# A minibinder against a bacterial carbonic anhydrase

Target sequence: MAKEGRCVTAINCMDGRVQLPLINYLKSRYRADYVDMITLPGPNKILAEKKDRCALRSVKRCSGISVNLHGSDLIVLAGHYDCGGNPANKKIQEKQTKKAAKLIRGWFPDVQIICLWINRNWQVKEIK

Starting binder sequence: NMTREDMLKLVKKQQKHMEKRLKRHLKKKARKAGKGGEEEEDEDDEYDDNIDEDDLLEFAVLNMIMKNPPETPEALMYMFFYYQ

Structure prediction before any mutation:
Amino acid sequence: MAKEGRCVTAINCMDGRVQLPLINYLKSRYRADYVDMITLPGPNKILAEKKDRCALRSVKRCSGISVNLHGSDLIVLAGHYDCGGNPANKKIQEKQTKKAAKLIRGWFPDVQIICLWINRNWQVKEIK
Amino acid sequence: NMTREDMLKLVKKQQKHMEKRLKRHLKKKARKAGKGGEEEEDEDDEYDDNIDEDDLLEFAVLNMIMKNPPETPEALMYMFFYYQ
Repeated sequence: MAKEGRCVTAINCMDGRVQLPLINYLKSRYRADYVDMITLPGPNKILAEKKDRCALRSVKRCSGISVNLHGSDLIVLAGHYDCGGNPANKKIQEKQTKKAAKLIRGWFPDVQIICLWINRNWQVKEIK
Repeated sequence: NMTREDMLKLVKKQQKHMEKRLKRHLKKKARKAGKGGEEEEDEDDEYDDNIDEDDLLEFAVLNMIMKNPPETPEALMYMFFYYQ
């Protein structure tokens, strides 16, 4: 019997400080029962720059499993304050996150994609 | 649990999506080549239509699946979700 409940896909930094904040946000705001966490060091930069081919393939494969096998209809992509893998400021990270979302929309055109910023107080904010 | 039929529907859907991306990519490439190479692409495009080697490989695999679908759900699942 298939597992019941809402699955949401999260592409997030591996930084330990931003795991629970993002998961809790998705459970509360988007009523996620399960969060498929796909982590890399600074994934917004990695996806926006498109230089690390192995990382791009991995994110796409994991996202595809989450969407197509687990039934996720929502992918979130987060940048965060004090990111070691992406030391750019908030403004630059937001642009990178939006550029990365554009790539992900090309992969999964029927899935809602939301860009997020996790601030210095570890609160999750949506990027317009 | 996804059936073989459900997986084939997803493969076909993804195949059609890749066809649309390729058409848009080739259209942009033809326009760029005819205008001296300057990127007049509006940066607020909603989709990234660039096609790279990994996209072409995925498309080739999708085409192979649709032309000769694996008989078992296990083989199809492997080719579609976990292919190399």

The site on the target has a positively charged stretch (Lys50, Arg53, Arg57, Lys60, Lys99, Lys102, Arg105), a largely uncharged helical patch (Gly64, Ile65, Asn68, Leu69), and a helix end running from Gly106 to Asp110. The 84-residue binder meets it with three helices and an acidic loop.

Every structure and binding outcome here is predicted, and none is measured. Each design changes binder residues in the best design so far and is compared with it.

## The acidic loop and its neighbors

Should I expect Asn1→Leu + Lys13→Asp + Asp48→Asn to boost binding? No, expect a decline, with no reliable pose. Binder Lys13 pairs with target Asp110, and binder Asp48 with target Lys50. Reversing one charge and neutralizing the other probably costs these salt bridges. Position 1 is peripheral.

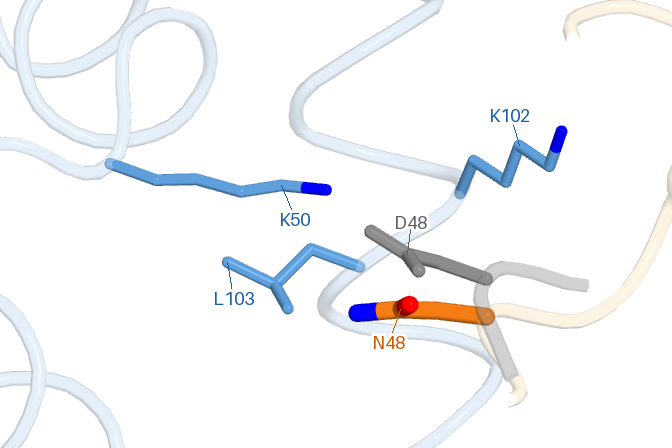
Asp48→Asn beside target Lys50, Lys102 and Leu103, with the old side chain gray, the new one orange and target residues blue. These views use one predicted model apiece and draw its polar contacts as dashes; the text follows the consensus of the predictions, so the two can differ.

Would Asp45→Glu + Glu46→Lys + Glu58→Arg strengthen the grip? No, the predicted grip weakens and the placement becomes uncertain. Binder Glu46 lies against target Arg105 and binder Glu58 pairs with target Lys60, so both new positive charges may be repelled. Binder Asp45 bonds to target Lys102 through its backbone.

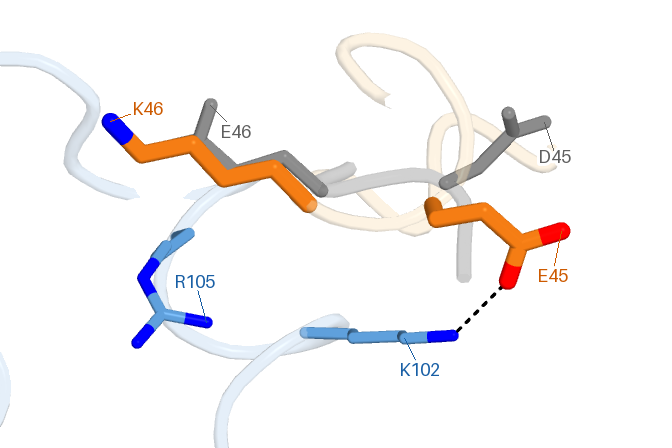
Glu46→Lys + Asp45→Glu near target Lys102 and Arg105.

Does Leu26→Lys + Glu46→Pro + Met77→Lys undermine what already works? No, predicted binding improves, and this becomes the best design so far. Where Glu46 rested against target Arg105, Pro46 makes a backbone hydrogen bond, perhaps because proline stiffens the loop. Lys77 lies against target Leu69, which Met77 only grazed, while position 26 stays off the interface. Binder Asp52 loses its salt bridge to target Arg53, and no single change can claim the net gain.

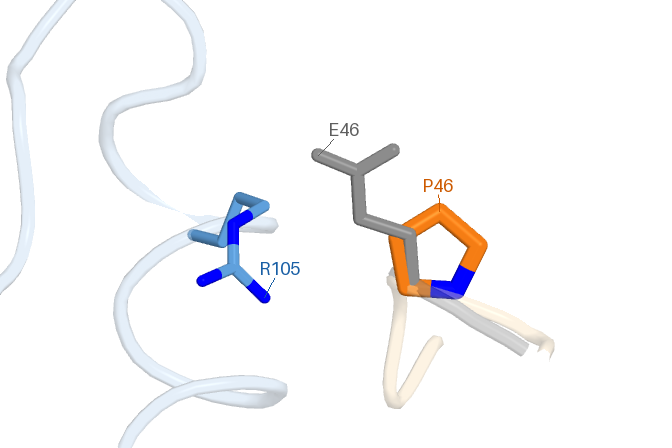
Glu46→Pro beside target Arg105.

## The helical patch and the charged stretch

If I can afford only improvements, does Leu10→Tyr + Asn50→Gln + Phe80→Asp qualify? It doesn't; predicted binding falls sharply, with no dependable pose. Binder Leu10 sits against target Asn68, where tyrosine may be too bulky. Asp80 brings charge near that same patch, and Gln50 lengthens a side chain that touches target Lys50.

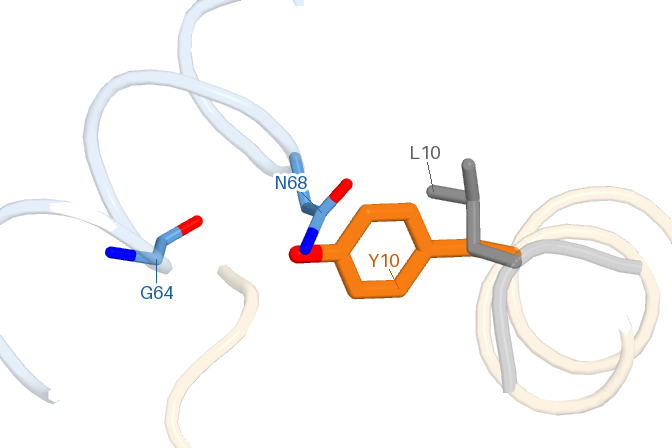
Leu10→Tyr near target Gly64 and Asn68, laid onto the earlier design's pose.

With Tyr47→Gln + Asp48→Lys + Tyr82→Lys, does the binder hold on any differently? Yes, it is predicted to lose much of its hold, and its position is unresolved. The changes remove aromatic rings from target Arg105 and Ile65. Lys48 also puts a positive charge where aspartate paired with target Lys50, which probably turns attraction into repulsion.

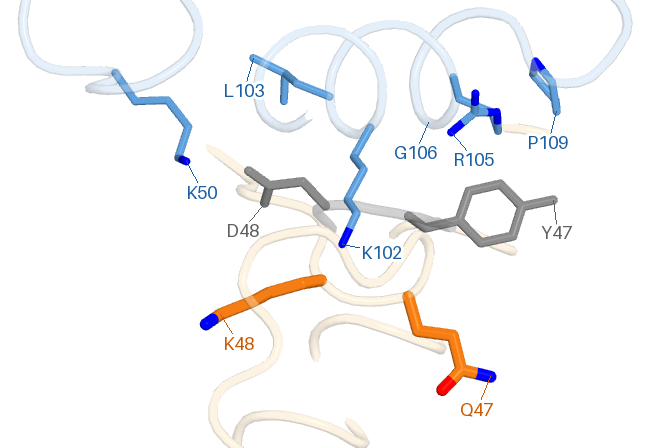
Tyr47→Gln + Asp48→Lys near target Lys50, Lys102 and Arg105, laid onto the earlier design's pose.

Would I regret ordering Arg21→Tyr + Glu58→Phe? Probably; predicted binding gets worse, and no clear pose emerges. Binder Arg21 touches target Gly106 and sits close to the like-charged target Lys60. Replacing it could ease that repulsion, but phenylalanine at 58 gives up the salt bridge to the same lysine.

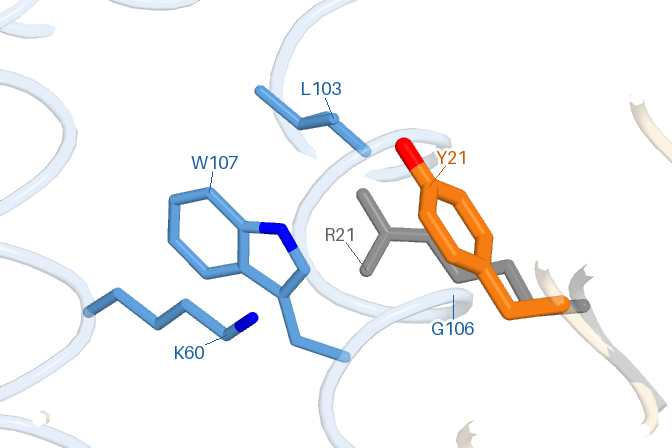
Arg21→Tyr near target Lys60, Gly106 and Trp107, laid onto the earlier design's pose.

Is Glu43→Lys + Asp54→Gly + Glu58→Arg likely to boost binding? No, expect a steep decline and an uncertain placement. Binder Asp54 pairs with target Arg53 and Arg57, and binder Glu58 with target Lys60. Removing these acids and that at 43 probably spoils the charge match, and glycine may also loosen the binder's second helix.

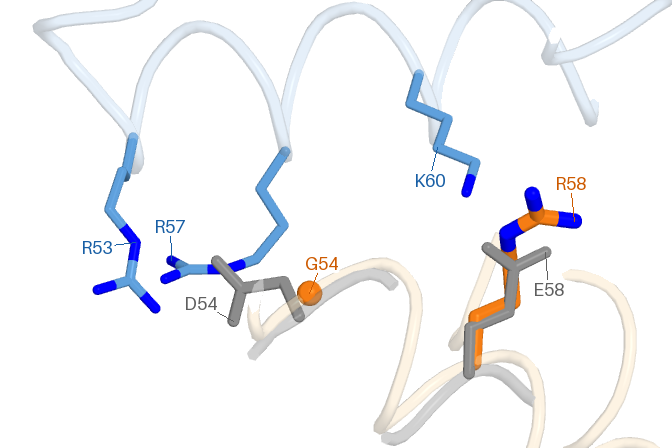
Asp54→Gly + Glu58→Arg near target Arg53, Arg57 and Lys60, laid onto the earlier design's pose.

## The helix end and the flanking contacts

Would His17→Asn + Glu71→Lys + Phe81→Tyr strengthen the grip? Yes, the predicted grip is much stronger, and all three changes carry forward. His17 hydrogen-bonded to target Asp110, whereas Asn17 bonds to the backbone of target Gly106 and Trp107 and still touches Pro109. A small amide plausibly suits the exposed backbone at a helix end.

Tyr81 keeps phenylalanine's contacts with target Ile65 and Leu69, though not Asn68, and position 71 makes no lasting contact. Elsewhere, binder Asp48 gains a salt bridge to target Lys99, while binder Asp55 loses its bridge to target Lys60. The changes arrive together, so their shares are unknown.

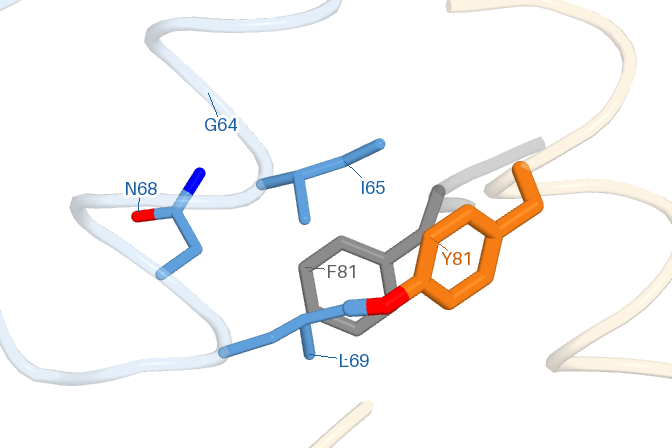
Phe81→Tyr beside target Gly64, Ile65, Asn68 and Leu69.

Does Pro46→Glu + Glu58→Asp undermine the best design so far? Yes, predicted binding drops. Glu46 keeps the backbone bond to target Arg105, so that bond does not require proline. The shorter Asp58 switches from target Lys60 to Arg57. Other salt bridges come and go, with binder Asp48 losing target Lys99, so the contacts give no single explanation.

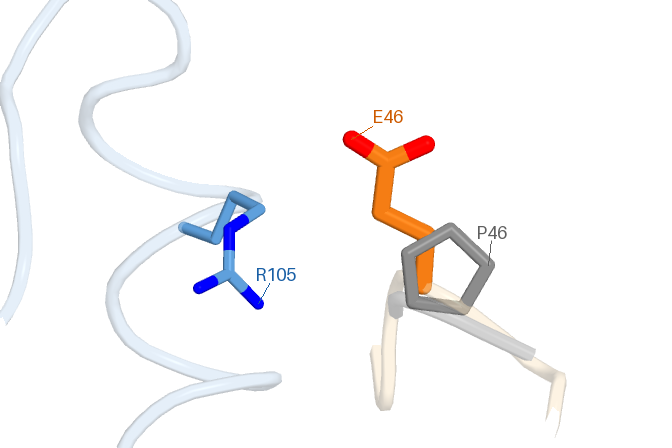
Pro46→Glu beside target Arg105.

On a budget for improvements only, does Asn17→His + Lys67→Glu + Tyr81→Phe qualify? It doesn't; predicted binding goes far down. His17 bonds to the backbone of target Gly106 but not Trp107, while Phe81 regains contact with target Asn68. Position 67 stays off the interface. The result suggests that Asn17, Tyr81 or both matter, although the charge reversal at 67 may contribute.

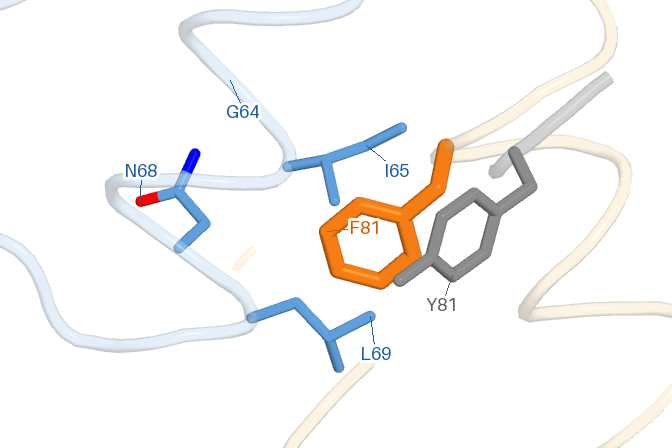
Tyr81→Phe beside target Gly64, Ile65, Asn68 and Leu69.

Does swapping in Asp48→Phe + Tyr81→Met alter the hold? Yes, the modelled hold is far weaker, with no settled pose. Phenylalanine cannot make the salt bridges from position 48 to target Lys50 and Lys99. Flexible methionine may also cover target Ile65 and Leu69 less well than a ring.

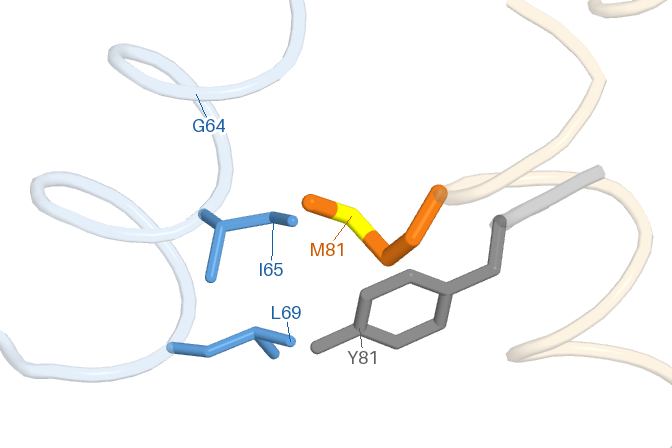
Tyr81→Met near target Gly64, Ile65 and Leu69.

Is His25→Tyr + Phe80→Met an order I would regret? No, predicted binding improves, and this is now the best design so far. Neither position touches the target steadily, before or after. However, binder Tyr81 now reaches target Gly64 and hydrogen-bonds to Asn68, and binder Lys77 regains contact with target Leu69. The effect may be indirect, through how the binder's third helix settles.

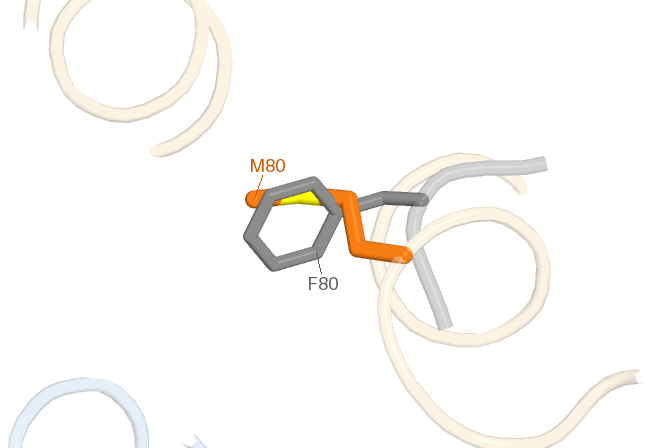
Phe80→Met, with no target residue close enough to be drawn.

## The loop along target Lys102

Should Pro46→Trp + Asp48→Met + Glu58→Trp boost binding? No, expect a large decline, without a trustworthy pose. Nonpolar side chains replace the acids that pair with target Lys50, Lys99 and Lys60, and a bulky ring replaces the proline by target Arg105. Greasy surface seems a poor substitute for charge pairing here.

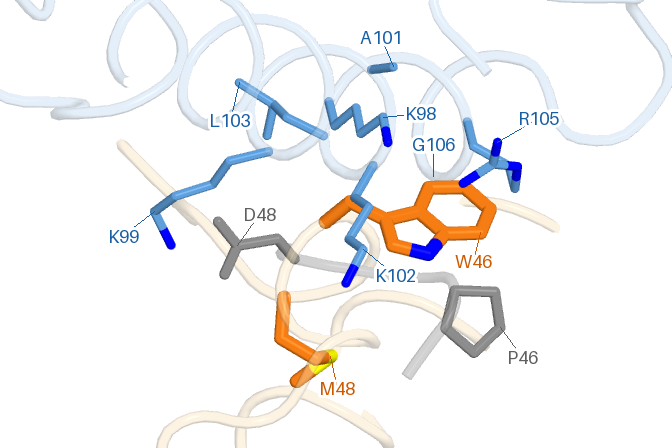
Asp48→Met + Pro46→Trp near target Lys99, Lys102 and Arg105, laid onto the earlier design's pose.

Would Asn1→Leu + Asp48→Tyr + Tyr82→Phe tighten the grip? No, the predicted grip is much weaker and the binder's location is unclear. Position 1 has no steady contact, and phenylalanine retains a ring that could meet target Ile65. That makes the loss of Asp48's charge among the target's lysines the likeliest cause.

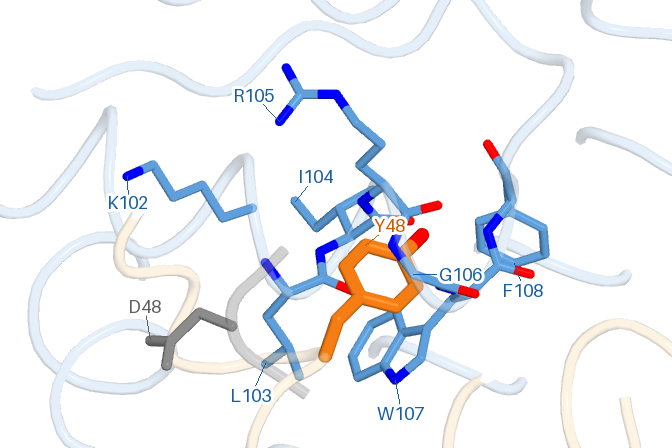
Asp48→Tyr near target Lys102, Leu103 and Arg105, laid onto the earlier design's pose.

Does Asp45→Trp + Asp48→Trp + Asp52→Trp undermine the existing interface? Yes, severely in the prediction, which finds no convincing pose. These aspartates meet target Lys102, the Lys50 and Lys99 pair, and Arg53, respectively. Tryptophan can stack against positive side chains, but here the added bulk and lost charge probably outweigh that.

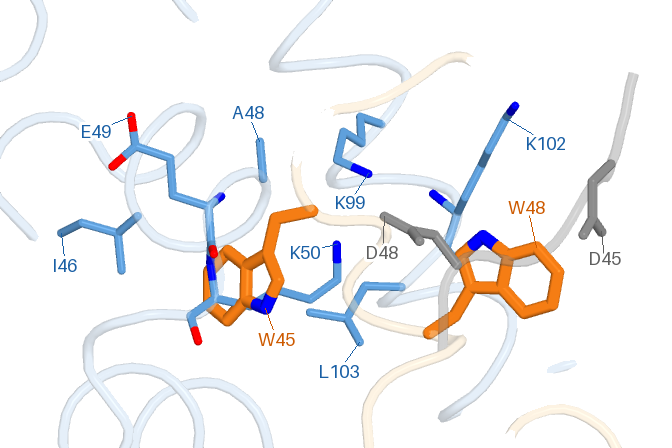
Asp48→Trp + Asp45→Trp near target Lys50, Lys99 and Lys102, laid onto the earlier design's pose.

If only gains are worth paying for, does Asp42→Glu + Glu43→Lys + Glu58→Ala qualify? It doesn't; predicted binding falls steeply and the binder shifts. Position 43 loses its backbone bond to target Lys102, position 58 loses its bridge to target Lys60, and Glu42 finds no steady partner. Binder Lys20 replaces Lys13 at target Asp110, and binder Asn17 lets go of target Gly106. The lost acids may have helped keep the binder aligned.

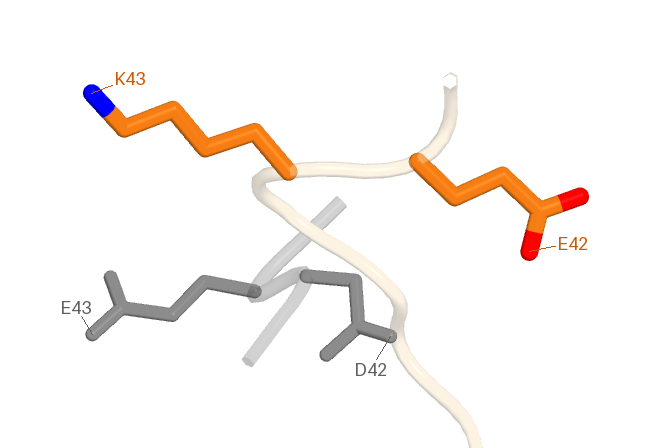
Glu43→Lys + Asp42→Glu, with the old binder laid onto the new pose and no target residue close enough to be drawn.

Does the binder hold differently with Gln14→Lys + Glu43→Thr? Yes, its predicted hold is far poorer, and the pose is in doubt. Binder Gln14 only brushes target Asn68, and binder Glu43 bonds to target Lys102 through its backbone, so the contacts do not readily explain so large a drop. Both changes make the binder more positive, which may matter against this site.

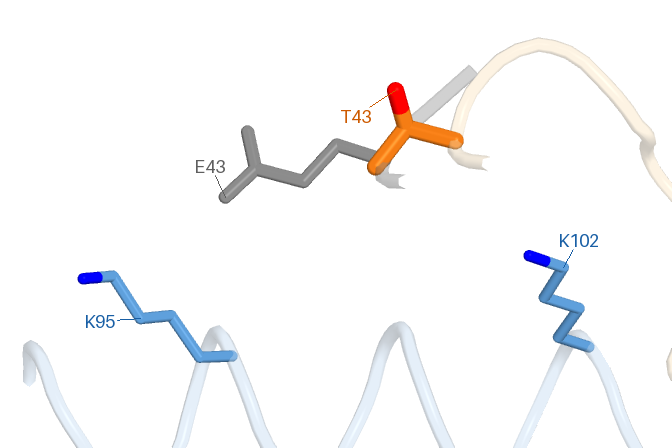
Glu43→Thr near target Lys95 and Lys102.

Would I regret Arg4→Leu + Asp48→Gly + Tyr81→Phe? Probably; predicted binding is much worse, with no reliable placement. Glycine removes the side chain that pairs with target Lys50 and Lys99. Phenylalanine lacks the hydroxyl that presumably lets Tyr81 bond to target Asn68. Position 4 lies off the interface.

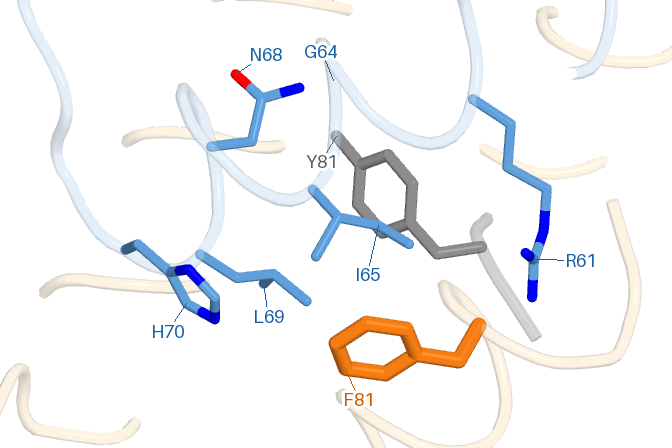
Tyr81→Phe near target Arg61, Ile65, Asn68 and Leu69.

Can I expect a boost from Glu43→Tyr + Pro46→Val + Asp48→Glu? No, expect a sharp decline and an unresolved pose. Glutamate keeps the charge at 48 but reaches farther, so length may matter too. The other changes could equally be responsible, since they alter residues whose backbones bond to target Lys102 and Arg105.

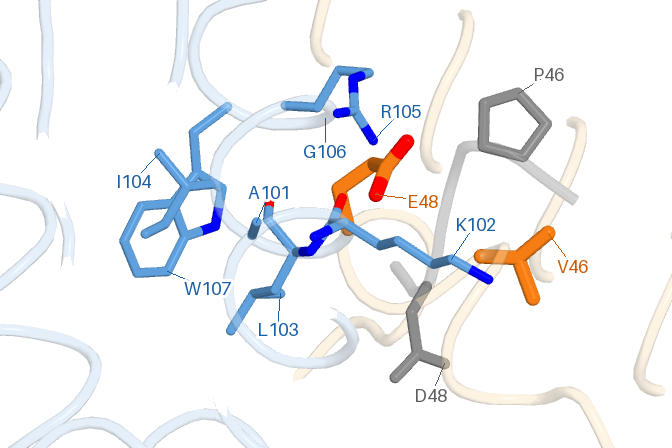
Asp48→Glu + Pro46→Val near target Lys102, Leu103 and Arg105, laid onto the earlier design's pose.

## The whole interface

The best design overall carries His17→Asn + His25→Tyr + Leu26→Lys + Glu46→Pro + Glu71→Lys + Met77→Lys + Phe80→Met + Phe81→Tyr. It is predicted to bind far better than the starting design, with a confidently modelled interface.

Final binder sequence: NMTREDMLKLVKKQQKNMEKRLKRYKKKKARKAGKGGEEEEDEDDPYDDNIDEDDLLEFAVLNMIMKNPPKTPEALKYMMYYYQ

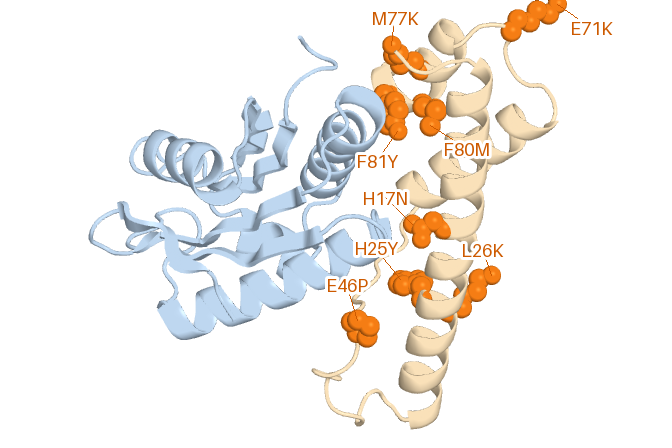
The final complex, with the target pale blue, the binder pale orange and side chains that differ from the start as orange spheres.

## What this target wants

Along the positive stretch, the predictions favor acidic side chains: binder Asp48 for target Lys50 and Lys99, Glu53 and Asp54 for target Arg53, and Asp55 and Glu58 for target Lys60. Every design that replaces Asp48 or Glu58 fares worse, even with the other acid, though always alongside further changes. Binder Glu43, Asp45 and Pro46 supply backbone bonds to target Lys102 and Arg105, with Tyr47 resting alongside.

At the helix end, the predictions favor a small amide at binder position 17 for the backbone of target Gly106 and Trp107, and a positive charge at 13 for target Asp110. On the helical patch, they favor leucine at binder position 10 and tyrosines at 81 and 82, whose rings cover target Ile65 while Tyr81 also meets Leu69 and bonds to Asn68.

They argue against adding positive charge opposite the target's lysines and arginines, trading the interface acids for bulky nonpolar groups, or putting new charges at binder positions 80 and 82.